Nanobody replacements against a YmaF family protein

The target is a YmaF family protein from Paenibacillaceae, and the sequence used may represent a single domain. The site spans several of its strands and the adjoining loops, including the N-terminal segment. Structures and outcomes here are computed rather than measured, so every effect on binding is a prediction.

Target sequence: MLSPKPIDRYGSPSHAHYARVVSSMQLGHLHKIDFFTYPVNGSGSDGHFHDYQGVTRVASYDGQVHFHRFYGITGPAIALPDGSHYHRFSGNVDDEPFSFEGGSYKTVLTIPRHMHFYSGVTGSGLGYEPSGW

Starting nanobody (VHH): QVQLVESGGGLVQAGGSLRLSCAASGFTIKYYNVHWYRQAPGKEREWVAAINPSGSIIHYADSVKGRFTISRDNAKNTVYLQMNSLKPEDTAVYYCNVLILTSGLGREDYWGQGTQVTVSS

Predicted structure:
Amino acid sequence: MLSPKPIDRYGSPSHAHYARVVSSMQLGHLHKIDFFTYPVNGSGSDGHFHDYQGVTRVASYDGQVHFHRFYGITGPAIALPDGSHYHRFSGNVDDEPFSFEGGSYKTVLTIPRHMHFYSGVTGSGLGYEPSGW
Amino acid sequence: QVQLVESGGGLVQAGGSLRLSCAASGFTIKYYNVHWYRQAPGKEREWVAAINPSGSIIHYADSVKGRFTISRDNAKNTVYLQMNSLKPEDTAVYYCNVLILTSGLGREDYWGQGTQVTVSS
């Protein structure tokens, strides 16, 4: 599969970013959201982006715990004066509430479908080791 | 059954336009990132464009910026690639792609069968 990112002429290491945010309030609750992006080869000046995905941390509705899946793409790299970079992101979690049972995600049918908005910025690149490890 | 079906390809003169569609069935596409790729004969598959679930974040390959527009109509469970100012270099089979998380660390890549775009000079 071809990489969507620009070719790094000078060997920029593969890197990822960590993000941690809190979602909007819906149905009287919110979810903590944290993720690592997929790794890419890129620098703060090349406009590269990262795909990301995951599940929220659990929250309760009407005494029942659940989580949501989320998928997203960051905005382009934003360079900082110190040579590091970060990315903006925003999205909605999917509207299906899940619990984890028997090794799979199960819809919690007693919780109405609902979404939570989230937005934020990543931390700096985490590219100190090769991504293949 | 999860399925992606591309359509809208064809033969077009240089400078012309085509609109490709990627219709999803067996799942709801609105939750997922969608990528378009293309593959010319004898070449590796090349990434073209990406769109996040809401359509608020979009990226393009440099070779197509300003000429191609990715969009989505989540109510129709469909993603589009509007291709303008087509060049012979755009001749390829075009594919859409979705990655879906499963339980644990599992993930599944889904690809359509592709649609042929041929640009004559």

Numbering runs sequentially along each chain and follows no antibody scheme. At the start, the binder's CDR1 hydrogen-bonds to target Asp51 and Asp95, CDR2 covers target Phe49 and Ile73, and all three CDRs meet target Tyr71. Each candidate is made from, and compared with, the best design so far, called the reference.

The first candidate, K30L in CDR1, leaves predicted affinity about the same. Binder Lys30 only grazes target Asp95, and leucine finds no lasting partner. Although lysine could pair with that acidic side chain, its charge seems to contribute little here. The starting design remains the reference.

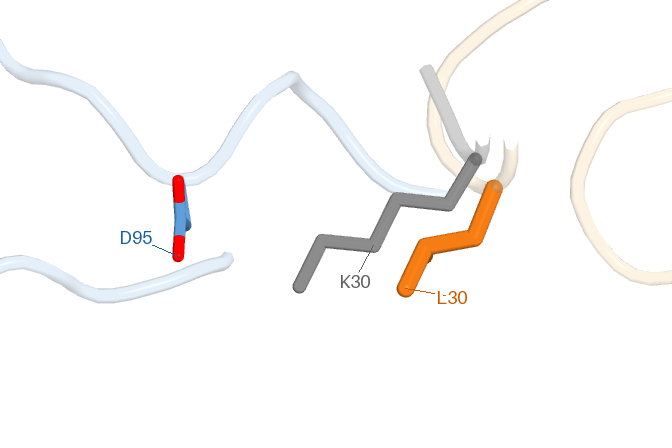
K30L is shown near target Asp95, with the old side chain in gray, the new one in orange and the target in blue. Here and below, any dashes link polar atoms that lie close in one sampled model; a bond that most other predictions lack is treated as absent in the text.

P53L in CDR2 is predicted to destabilize the complex severely. Binder Pro53 rests against target Tyr71, whereas the leucine variant cannot be placed reliably on the target. Proline is compact and restricts the backbone, so the replacement may both crowd the site and loosen the loop. Pro53 stays.

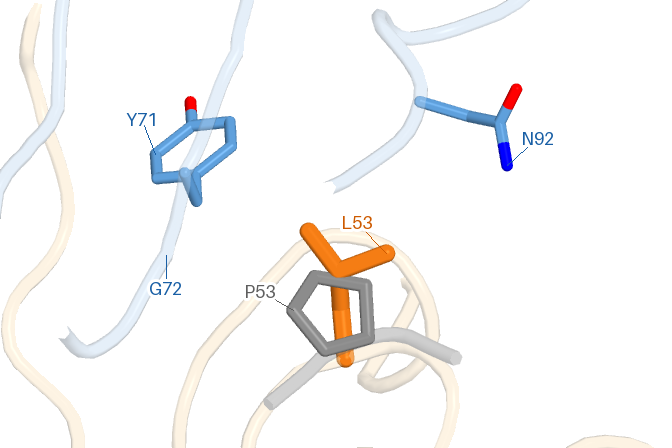
P53L is shown with target Tyr71, Gly72 and Asn92.

With I51L, also in CDR2, predicted binding is essentially unchanged. Either isomer makes only glancing contact with target Ile73. Elsewhere, the hydrogen bond from binder Asn33 to target Asp51 disappears, at no evident net cost. The replacement is not carried forward.

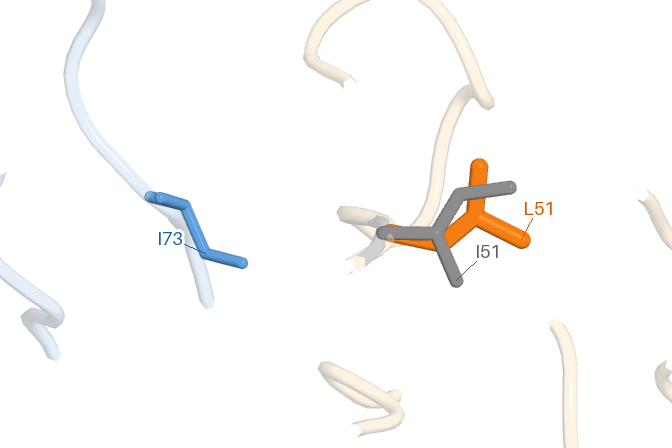
I51L is shown beside target Ile73.

N52R in CDR2 gives a far poorer predicted binder. Binder Asn52 lies against target Ile73, but with arginine no dependable bound arrangement emerges. A long, positively charged side chain may be hard to accommodate where a short amide fits. The reference is unchanged.

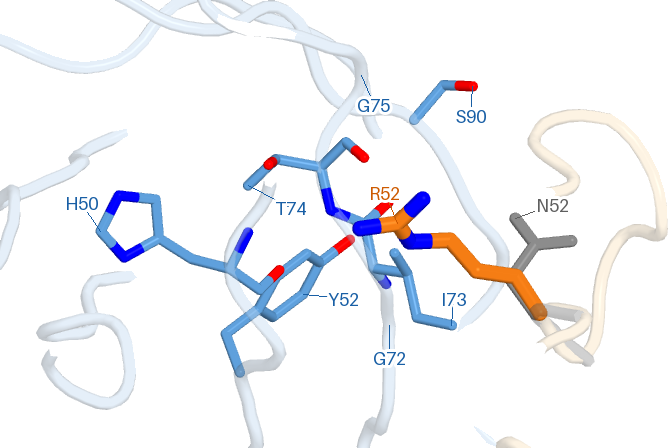
N52R is laid onto the earlier design's pose, near target His50, Tyr52, Gly72 to Gly75 and Ser90.

Predicted affinity decreases sharply with N33R in CDR1. Binder Asn33 hydrogen-bonds to target Asp51 and the backbone of Gly72, while fitting against Tyr71, Gly72 and Ile73. The variant's position on the target is too uncertain to assign contacts. Arginine could in principle pair with an aspartate, but it is probably too long for this close polar fit, and Asn33 is retained.

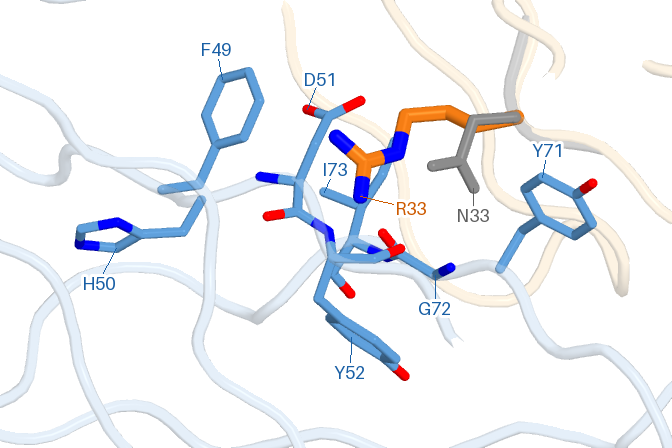
N33R is laid onto the earlier design's pose, among target Phe49 to Tyr52 and Tyr71 to Ile73.

N52D in CDR2 is predicted to stabilize the complex. Aspartate sits against target Ile73 just as asparagine does, so the contacts do not explain the gain. The replacement preserves size and shape while adding a negative charge. Together with the arginine result, this suggests that a short, acidic side chain suits the position. This candidate becomes the reference.

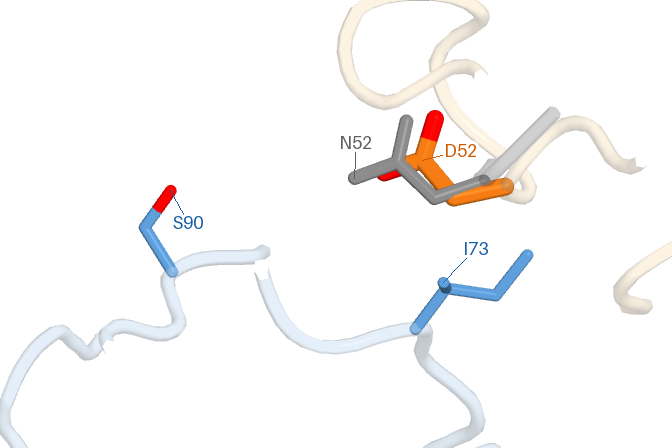
N52D is shown with target Ile73 and Ser90.

The modelled interface improves with L101M in CDR3. Binder Leu101 touches target Gln53, Gly54 and Tyr71, and its backbone hydrogen-bonds to Tyr71. Methionine preserves all of this and also reaches target Arg69. Its flexible, unbranched chain plausibly follows the strand surface better than forked leucine does. The new reference carries N52D and L101M.

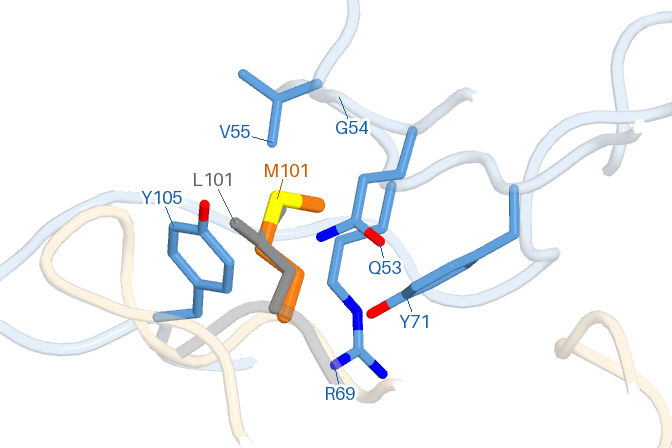
L101M is shown with target Gln53, Gly54, Val55, Arg69, Tyr71 and Tyr105.

D52P in CDR2 makes the modelled interface deteriorate markedly. Proline keeps the contact with target Ile73, but the surrounding contacts change. Binder Ile57 shifts from target Ile73 to Thr74, binder His35 loses target Phe49, and binder His59 loses target Pro76. Besides removing the charge, proline constrains the backbone, which may disturb how the loop seats. Asp52 is kept.

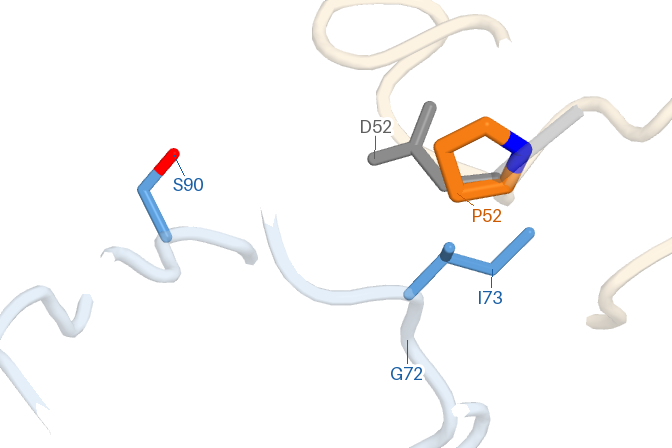
D52P is shown with target Gly72, Ile73 and Ser90.

The candidate with L105K in CDR3 is a much poorer predicted binder. Neither leucine nor lysine holds a persistent contact with the target, so direct contacts offer no explanation. An effect of the added charge on the loop is possible but speculative. The reference keeps Leu105.

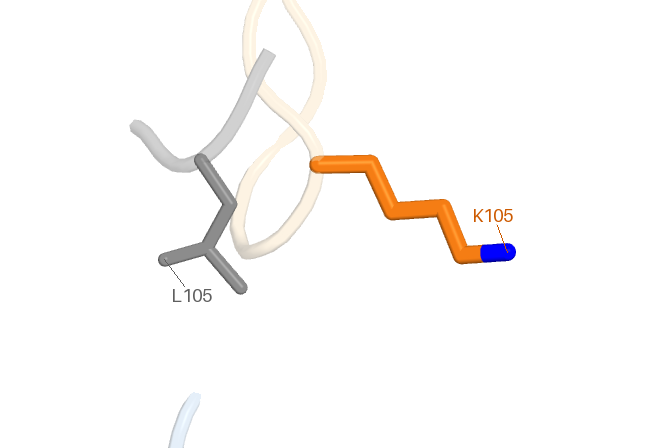
L105K is shown with the old binder laid onto the new pose and no target residue close enough to draw.

With M101W in CDR3, predicted affinity decreases. Tryptophan still meets target Gln53, but gives up methionine's contacts with Gly54, Arg69 and Tyr71, along with the backbone hydrogen bond to Tyr71. The rigid indole appears too bulky for a surface that accepts leucine and favors methionine. Met101 remains.

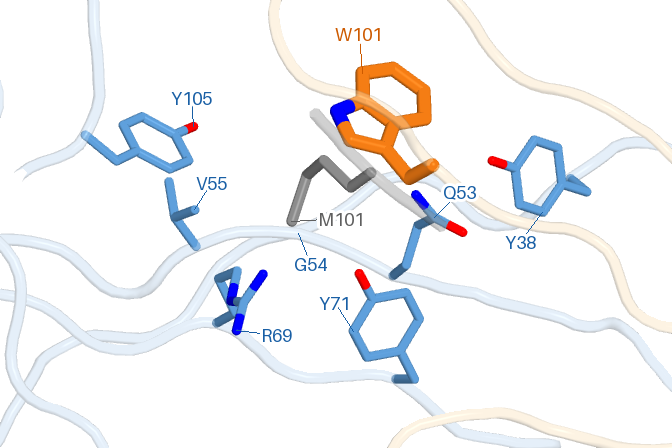
M101W is shown with target Tyr38, Gln53 to Val55, Arg69, Tyr71 and Tyr105.

L105T in CDR3 has little effect on the predicted stability of the complex. Threonine, like leucine, forms no lasting contact with the target. Since a small polar residue is tolerated in this design, the position does not seem to require a large hydrophobic one. The reference stays as it is.

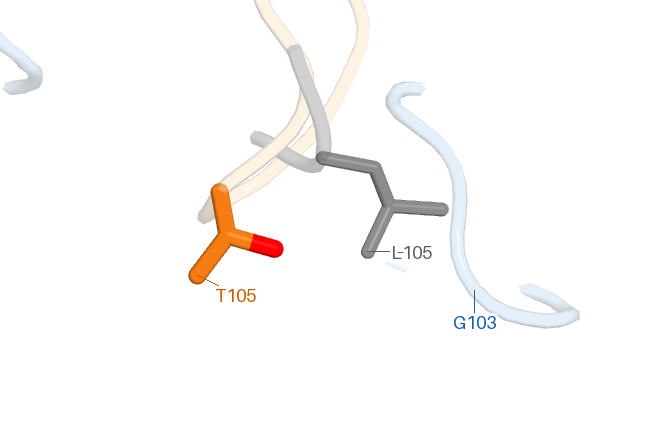
L105T is shown near target Gly103.

Predicted affinity increases with L99G in CDR3. Binder Leu99 leans on target Tyr38, while glycine loses that contact and only brushes Tyr71. The gains appear elsewhere: binder Tyr31 hydrogen-bonds to target Arg113, framework Tyr37 hydrogen-bonds to the backbone of target Leu2, and binder Arg107 settles against target Met1. Removing the side chain may provide room or backbone freedom that lets other residues engage. L99G joins N52D and L101M in the reference.

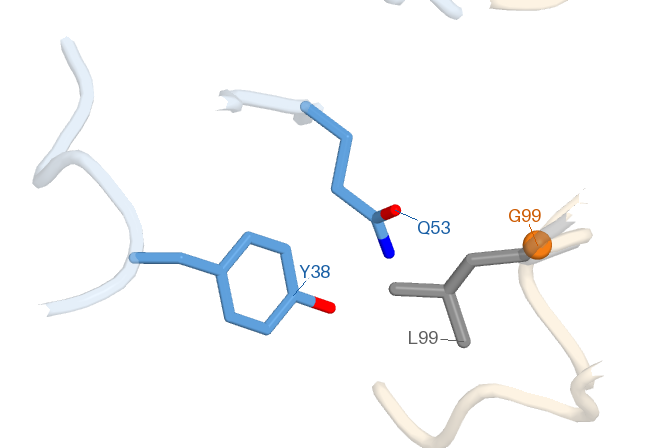
L99G is shown with target Tyr38 and Gln53.

R107L in CDR3 is predicted to destabilize the complex strongly. Binder Arg107 lies along target Met1 and Tyr38 and hydrogen-bonds to Tyr38 and Gln53. Leucine touches target Met1, Gln53 and Tyr71, but its side chain cannot form those bonds, and binder His35 also loses target Phe49. New hydrogen bonds link the backbones of binder Met101 and Ser103 to target Arg69 and Tyr105, respectively, and binder Asp109 to the backbone of target Met1. These apparently do not compensate for the loss of arginine's polar tip, and Arg107 is retained.

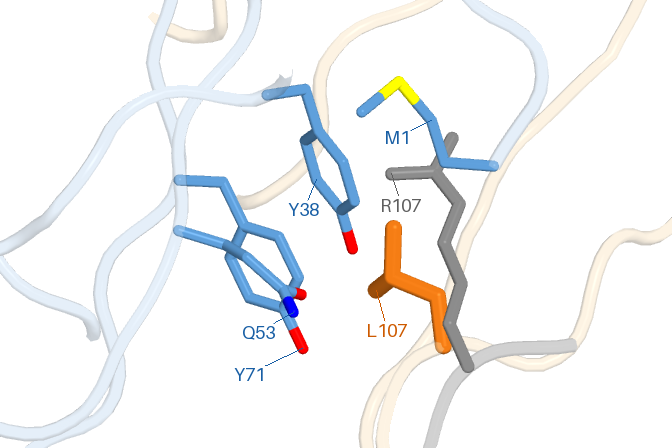
R107L is shown with target Met1, Tyr38, Gln53 and Tyr71.

L105V in CDR3 yields a poorer predicted binder. Neither residue engages the target consistently, so the contacts again leave the result unexplained. Valine resembles the tolerated threonine in shape, but the reference now includes L99G, and the difference cannot be assigned to polarity alone. Leu105 stays.

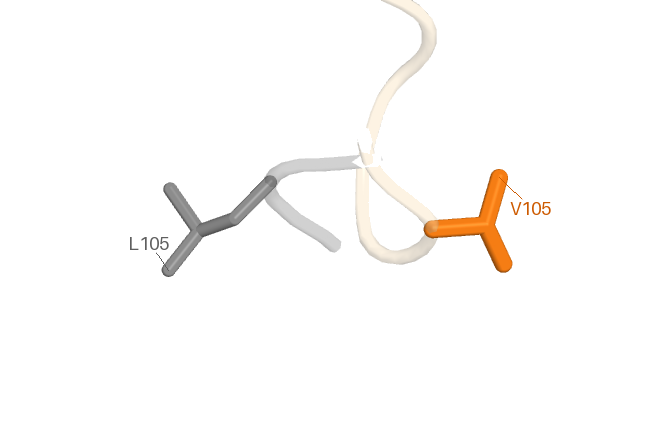
L105V is shown with the old binder laid onto the new pose, with no target residue near enough to appear.

With Y32E in CDR1, the modelled interface deteriorates greatly. Both tyrosine and glutamate contact target Tyr71. Binder Tyr31 loses its hydrogen bond to target Arg113, while the backbone of binder Met101 gains one to target Arg69. A carboxylate is probably a poorer neighbor for the target's aromatic ring than another ring, and it may also unsettle the adjacent Tyr31. The replacement is dropped.

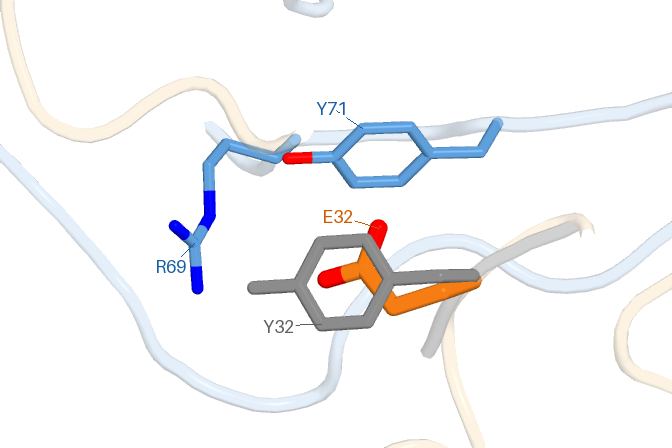
Y32E is shown with target Arg69 and Tyr71.

The best design overall combines N52D, L99G and L101M. It is a far better predicted binder than the starting nanobody, and its interface is modelled with confidence.

Final sequence: QVQLVESGGGLVQAGGSLRLSCAASGFTIKYYNVHWYRQAPGKEREWVAAIDPSGSIIHYADSVKGRFTISRDNAKNTVYLQMNSLKPEDTAVYYCNVGIMTSGLGREDYWGQGTQVTVSS

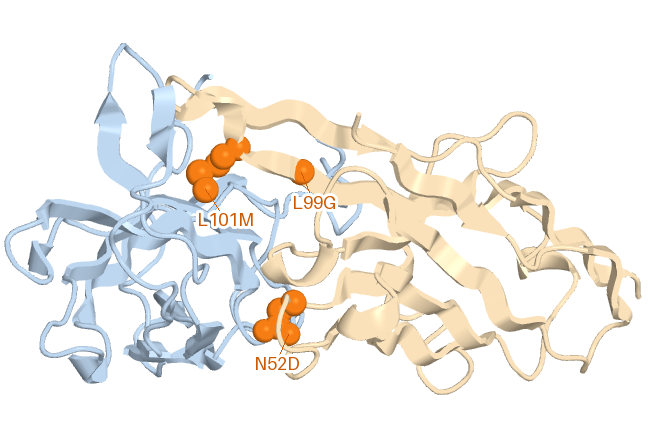
The whole final complex shows the target in pale blue and the binder in pale orange, with the side chains that differ from the start as orange spheres.

The predictions favor a binder that surrounds target Tyr71 with well-fitted, uncharged residues: an aromatic ring at binder position 32, proline at 53 and flexible methionine at 101. Beside target Ile73, they favor short polar side chains, with asparagine at binder position 33 bonding to target Asp51 and Gly72, and aspartate at 52. In CDR3, glycine is preferred to leucine at 99, and arginine at 107 supplies hydrogen bonds to target Tyr38 and Gln53.

Other modelled contacts come from positions that no candidate tests. Binder His35, Trp47, Ala50 and His59 gather around target Phe49, binder Tyr31 bonds to target Asp95 and Arg113, and framework Tyr37 and Arg45 hold target Leu2.

Binder positions 30 and 51 accept leucine without benefit. The predictions disfavor arginine at 33 or 52, proline at 52, leucine at 53 or 107, tryptophan at 101 and glutamate at 32. They also disfavor lysine and valine at 105, even though that position has no lasting contact with the target.